Mutations in a nanobody designed against an excisionase-family protein

The target was an excisionase-family DNA binding domain-containing protein from Eubacteriales.

Target sequence: MEAMAMKAPEGVFRDYPDVVSVDELCRMLNISTATAYRLLKEQKIDSLRIGHVYKIPKLYVMKYLHLVS

Starting nanobody, numbered sequentially rather than by an antibody scheme: EVQLVESGGGLVQPGGSLTLSCAASGFIRNIAIEAWYRQAPGKKRELVAGILSNGNKFYMDSVKGRFTISRDNAKNSVYLQMNSLRAEDTAVYYCATGAILGGEFVLVWGQGTLVTVSS

Modelled complex:
Amino acid sequence: MEAMAMKAPEGVFRDYPDVVSVDELCRMLNISTATAYRLLKEQKIDSLRIGHVYKIPKLYVMKYLHLVS
Amino acid sequence: EVQLVESGGGLVQPGGSLTLSCAASGFIRNIAIEAWYRQAPGKKRELVAGILSNGNKFYMDSVKGRFTISRDNAKNSVYLQMNSLRAEDTAVYYCATGAILGGEFVLVWGQGTLVTVSS
Repeated sequence: MEAMAMKAPEGVFRDYPDVVSVDELCRMLNISTATAYRLLKEQKIDSLRIGHVYKIPKLYVMKYLHLVS
Repeated sequence: EVQLVESGGGLVQPGGSLTLSCAASGFIRNIAIEAWYRQAPGKKRELVAGILSNGNKFYMDSVKGRFTISRDNAKNSVYLQMNSLRAEDTAVYYCATGAILGGEFVLVWGQGTLVTVSS
């Protein structure tokens, strides 16, 4: 219940969809696939797991990078 | 060990311009972002502008169109050109480098440089 409080700058990651894949996360953060899965499994970046795939809201990536308040 | 050193702050009249510089010494792997933050008296530190690892630049709405961030890779430096300054821009400005180290996002901060906009 925190969506009303978070604000992200416009244009950050504009070329990415609102919900990203692990491959997109790797490109956004400049990290390996192994590191991306570790971050997700350890809940360092909030995500949704649907079946066997992670769905990562772009806003949560920005939160991880301290770009939202 | 990495150190960030800001310079270029000072006293300027409203409508004036300043260029802030952020020189980095040392080495950081896995940089995800380079950014400027500012902190006005009695307020929390806030993001101003940044450059992502893919080179994409972004600005807070309060400074868009007036401030320009840039990077000089040869000098390992990041700059903030501030134009059309307003009293509300008065703050200590900090540069920051964000890296992913051991799975943690870590910001390295400079010491800050004071910008005062006053007539």

All structures and effects on binding were predicted by computer, and none was measured.

The first variant carried Glu104Tyr in the nanobody's CDR3, where the glutamate had rested against target Lys44 and formed a salt bridge with it. Relative to the starting design, the mutation was computed to be unfavorable. The tyrosine could not be placed reliably, but losing the negative charge opposite the lysine was a plausible cause.

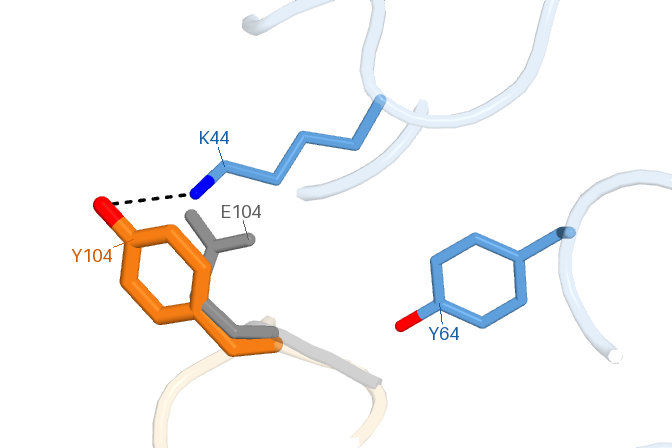
Glu104Tyr near target Lys44 and Tyr64, with the old side chain in gray, the new one in orange and target residues in blue. In every panel, a dashed line is a polar contact in that particular model; a bond that most other predictions lack is treated as absent in the text.

Phe58Trp in CDR2 was combined with Phe105Trp in CDR3. Phe58 had contacted target Pro9, Val12 and Leu67, while Phe105 had lain against target Tyr64, Leu65 and His66, making a backbone hydrogen bond to Tyr64. The pair was computed to be strongly unfavorable. No dependable pose emerged. The larger rings may have been hard to accommodate, although neither mutation could be blamed individually.

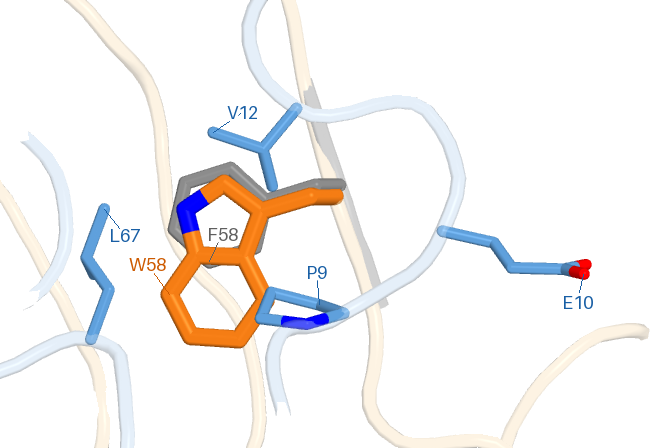
Phe58Trp laid onto the earlier design's pose, with target Pro9, Glu10, Val12 and Leu67.

Phe58Tyr, made alone, added a hydroxyl to the ring that had faced target Pro9, Val12 and Leu67. Its computed effect was highly unfavorable, and its contacts were uncertain. This nonpolar patch may have offered no hydrogen bond to compensate for burying a hydroxyl.

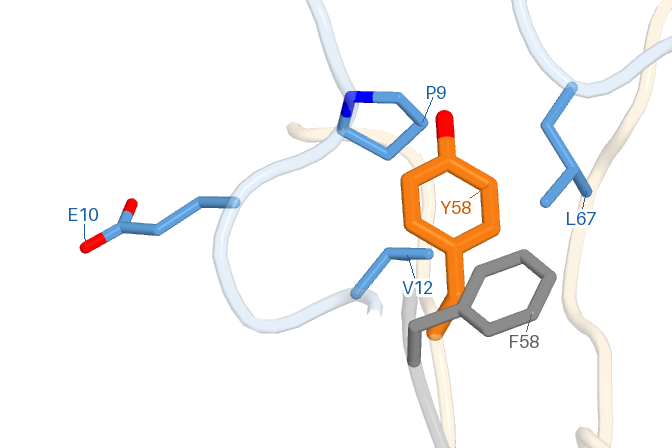
Phe58Tyr beside target Pro9, Glu10, Val12 and Leu67.

Phe58Arg replaced the same ring, on the same three target residues, with a flexible, positively charged side chain. This too was computed to be very unfavorable, with no reliable binding geometry. Like the tyrosine result, it suggested that the patch tolerated polar groups poorly.

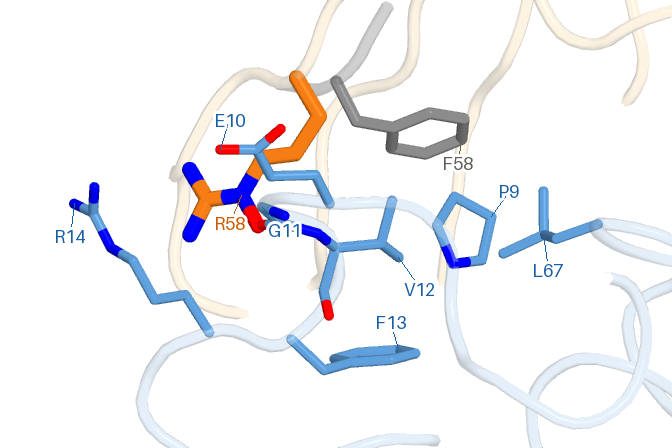
Phe58Arg with target residues Pro9 through Arg14 and Leu67.

Glu104Asp shortened the CDR3 side chain that had both lain against target Lys44 and paired with its charge. The change was computed to be neutral, so the starting design remained the best design so far. Aspartate kept the salt bridge without the packing. Elsewhere, binder Phe58 lost contact with target Pro9, binder Phe105 lost its hydrogen bond to target Tyr64, and binder Lys64 approached the similarly charged target Arg14. Charge appeared to matter more than length at position 104.

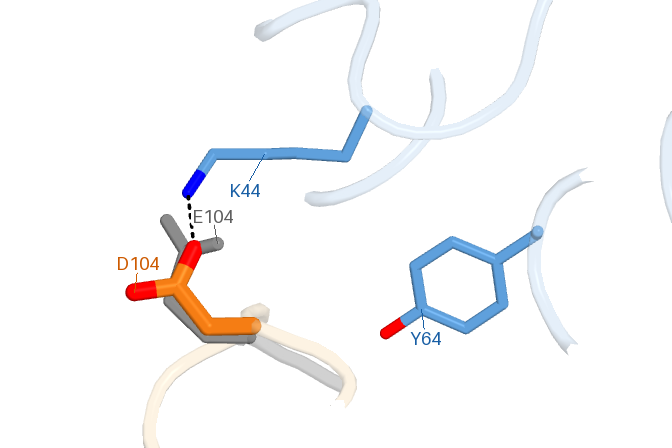
Glu104Asp with target Lys44 and Tyr64.

In CDR3, Ile100Val trimmed one carbon from a side chain in contact with target Leu29, Ile31 and Tyr64. This variant was computed to be favorable and became the best design so far. Valine kept all three contacts, and others formed nearby: binder Ile31 made a backbone hydrogen bond to target Asn30, binder Ala32 met target Leu29, and binder Ser53 hydrogen-bonded to the backbone of target Arg27. Binder Glu104 retained only its salt bridge to target Lys44. The smaller residue probably let CDR1 and CDR2 settle closer to the target.

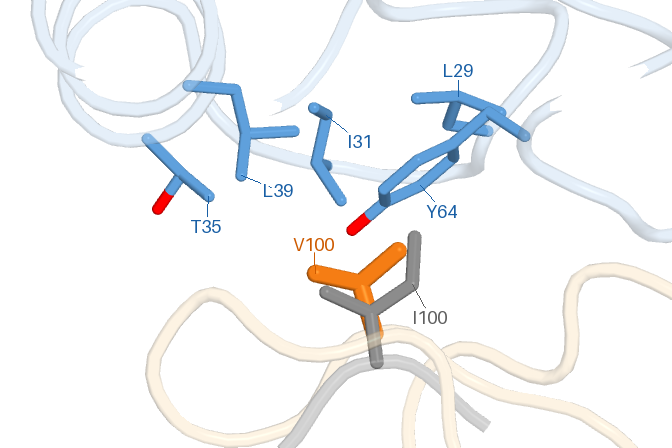
Ile100Val among target Leu29, Ile31, Thr35, Leu39 and Tyr64.

With Val100 in place, Glu104Pro removed the carboxylate that had paired with target Lys44. The computed result was unfavorable. Proline only grazed target Tyr64, although binder Gly103 gained a backbone hydrogen bond to that residue. As with tyrosine at this position, the missing charge was a likely cause, and proline may also have constrained the loop.

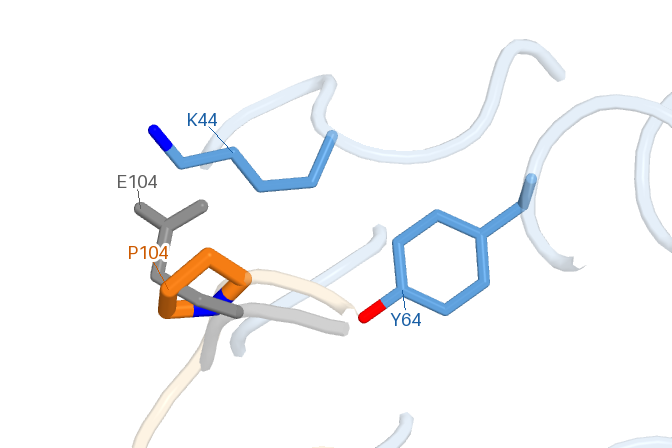
Glu104Pro near target Lys44 and Tyr64.

Gly103Glu added an acidic side chain at a CDR3 position that had only brushed target Arg38, Leu39, Lys44 and Tyr64. Computed binding was essentially unchanged, and glycine was retained. The glutamate lay against target Arg38, Leu39 and Lys44 and formed a salt bridge with Arg38, but it also came near target Glu42. Repulsion between the two acids may have canceled the gain.

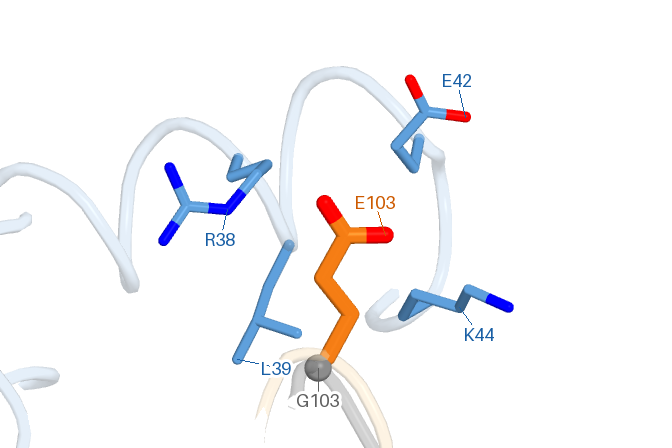
Gly103Glu facing target Arg38, Leu39, Glu42 and Lys44.

Leu52Ile moved the branch point of a CDR2 side chain that had touched target Val12 and Phe13. It was computed to make little difference and was not carried forward. Isoleucine kept only the Phe13 contact, while binder Lys57 gained a backbone hydrogen bond to target Arg14, perhaps an even exchange.

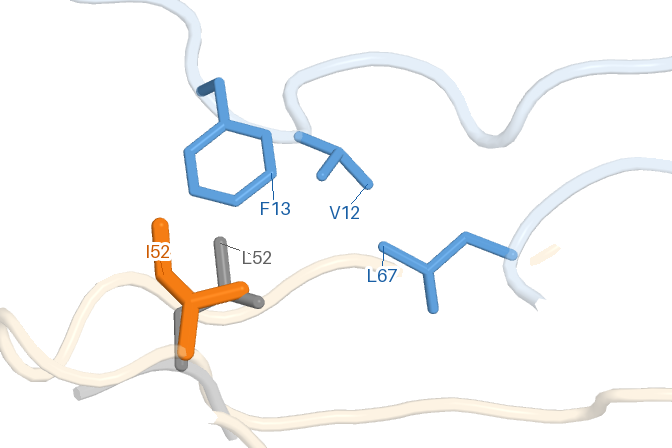
Leu52Ile beside target Val12, Phe13 and Leu67.

Another variant paired Asn30Ser in CDR1 with the reversion Val100Ile. Binder Asn30 had rested on the target's own Asn30, and Val100 on target Leu29, Ile31 and Tyr64. Together the mutations were computed to be unfavorable. Serine scarcely reached target Asn30, whereas isoleucine kept valine's partners. The three contacts gained with Ile100Val disappeared, though binder Ser53 now touched target Asn30 and binder Gly103 made a backbone hydrogen bond to target Tyr64. This fitted a preference for valine at position 100, but a contribution from Asn30Ser could not be excluded.

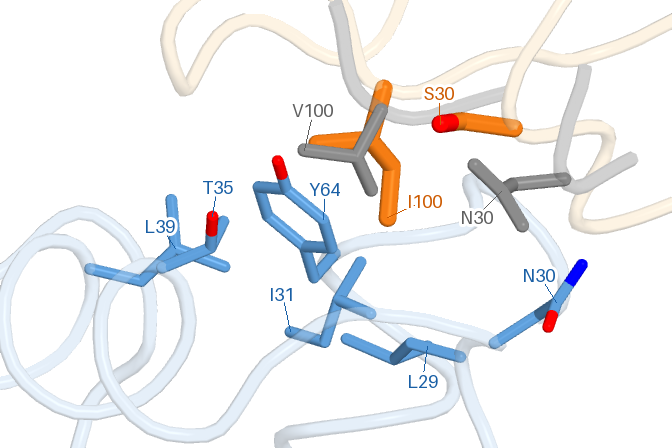
Asn30Ser and Val100Ile with target Leu29, Asn30, Ile31, Thr35, Leu39 and Tyr64.

Glu104Asp was then tested on the Val100 design, where the glutamate's only contact was its salt bridge to target Lys44. Again the computed effect was neutral, and glutamate stayed. Aspartate preserved the bridge, supporting the inference that either acid would serve.

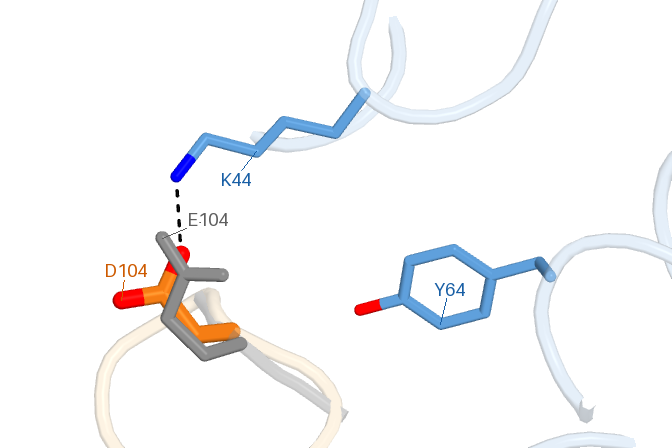
Glu104Asp in the Val100 design, near target Lys44 and Tyr64.

Phe105Val removed the ring from the CDR3 residue that had covered target Tyr64, Leu65 and His66 and made a backbone hydrogen bond to Tyr64. The mutation was computed to be strongly unfavorable. Valine touched the same three residues but lacked the hydrogen bond. Binder Val100 also lost contact with target Tyr64, while binder Gly103 gained a backbone hydrogen bond to it. The broad phenyl ring may have seated CDR3 in a way that a short, branched side chain could not.

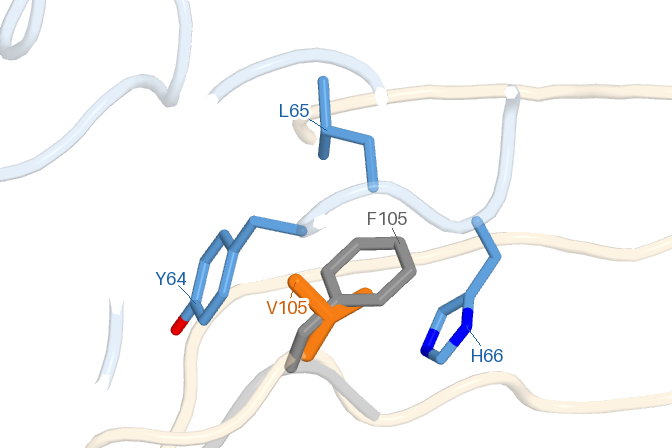
Phe105Val against target Tyr64, Leu65 and His66.

Ser53Ala in CDR2 and Gly103Leu in CDR3 were introduced together. The serine had hydrogen-bonded to the backbone of target Arg27, and the glycine had made marginal contact with target Arg38, Leu39, Lys44 and Tyr64. The combination was computed to be favorable, and both mutations joined Val100 in the best design so far. Alanine gave up the hydrogen bond and merely skimmed target Arg27, Met28 and Asn30. Leucine nestled against target Arg38, Leu39, Glu42 and Lys44 and made a backbone hydrogen bond to target Tyr64. Covering Leu39 and the hydrocarbon stems of the charged residues could explain the gain, but neither mutation was tested alone.

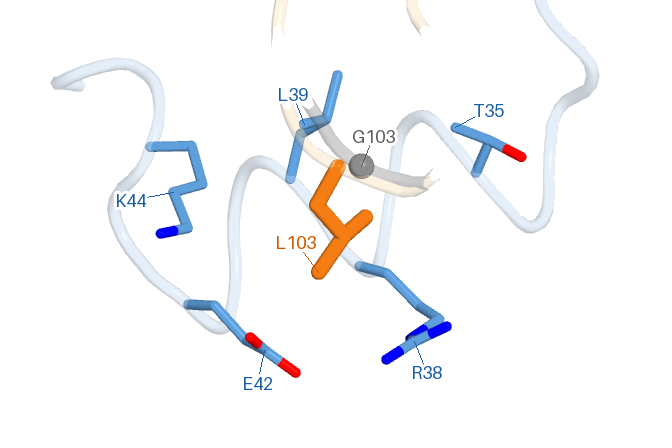
Gly103Leu among target Thr35, Arg38, Leu39, Glu42 and Lys44.

Leu103Val shortened the side chain lying on target Arg38, Leu39, Glu42 and Lys44. The variant was computed to be about equal to the best design so far, which kept its leucine. Valine preserved those contacts and the backbone hydrogen bond to target Tyr64, suggesting that either branched residue covered the patch adequately.

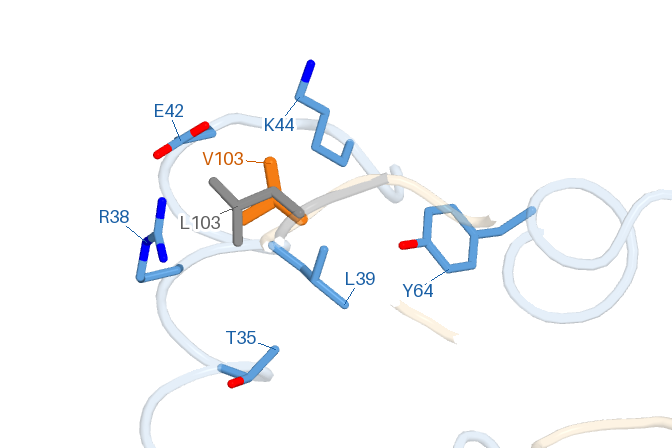
Leu103Val with target Thr35, Arg38, Leu39, Glu42, Lys44 and Tyr64.

Leu103Pro put a cyclic residue where leucine had touched those same four target side chains. This was computed to be unfavorable. Proline held on to target Arg38 and Lys44 and the backbone hydrogen bond to Tyr64, but no longer reached Leu39 or Glu42. Reduced coverage or a more restricted backbone probably accounted for the cost.

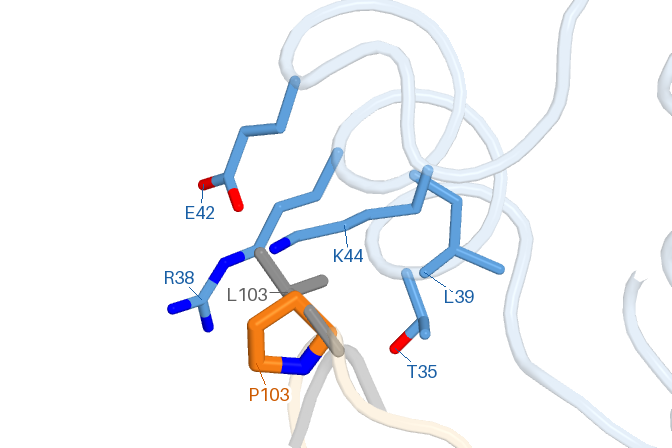
Leu103Pro near target Thr35, Arg38, Leu39, Glu42 and Lys44.

Leu107Tyr replaced a CDR3 leucine whose only partner had been target His66. The mutation was computed to be favorable and was kept. Tyrosine lay against both Leu65 and His66 of the target and hydrogen-bonded to the Leu65 backbone. Binder framework residue Leu47 switched from target Leu67 to Pro9, and binder Phe105 lost contact with target His66. A wider contact surface combined with a hydrogen bond probably outweighed that loss.

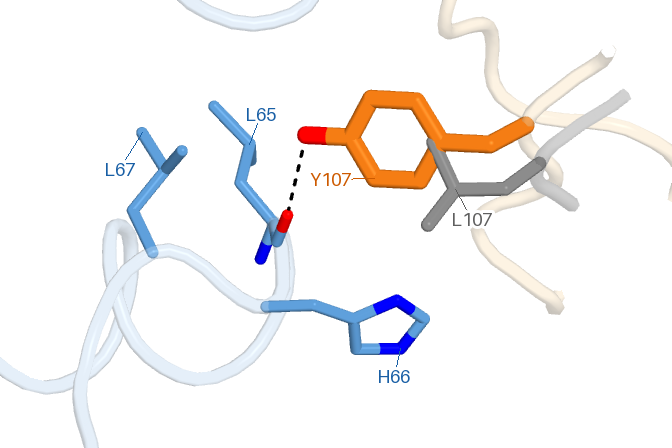
Leu107Tyr beside target Leu65, His66 and Leu67.

The best design overall carried Ser53Ala, Ile100Val, Gly103Leu and Leu107Tyr, and its binding was computed to be far more favorable than that of the starting nanobody. Its interface was predicted with confidence.

Final sequence: EVQLVESGGGLVQPGGSLTLSCAASGFIRNIAIEAWYRQAPGKKRELVAGILANGNKFYMDSVKGRFTISRDNAKNSVYLQMNSLRAEDTAVYYCATGAVLGLEFVYVWGQGTLVTVSS

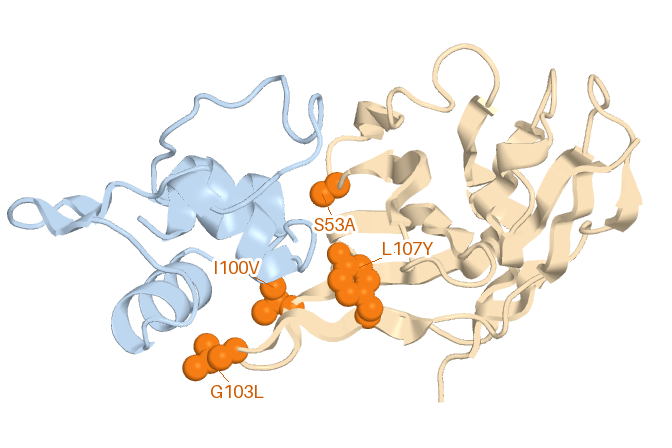
The final complex, with the target in pale blue, the nanobody in pale orange and side chains that differ from the start as orange spheres.

Overall, the predictions favored a largely nonpolar CDR3 surface with an acid, glutamate or aspartate, at position 104 opposite target Lys44. They favored Phe105 on target Tyr64 and Leu65, Tyr107 on target Leu65 and His66, and a compact Val100 on target Leu29 and Ile31, which seemed to leave room for CDR1 to approach. In the presence of Ala53, leucine and valine served equally at position 103, over target Leu39 and its charged neighbors. In CDR2, the predictions favored phenylalanine at position 58 beside target Val12 and accepted leucine or isoleucine at position 52 on target Phe13. They disfavored tyrosine or arginine at 58, valine at 105, tryptophans at 58 and 105 together, proline at 103, and replacement of the acid at 104 by tyrosine or proline. The largest predicted penalties came from altering the binder's Phe58 and Phe105.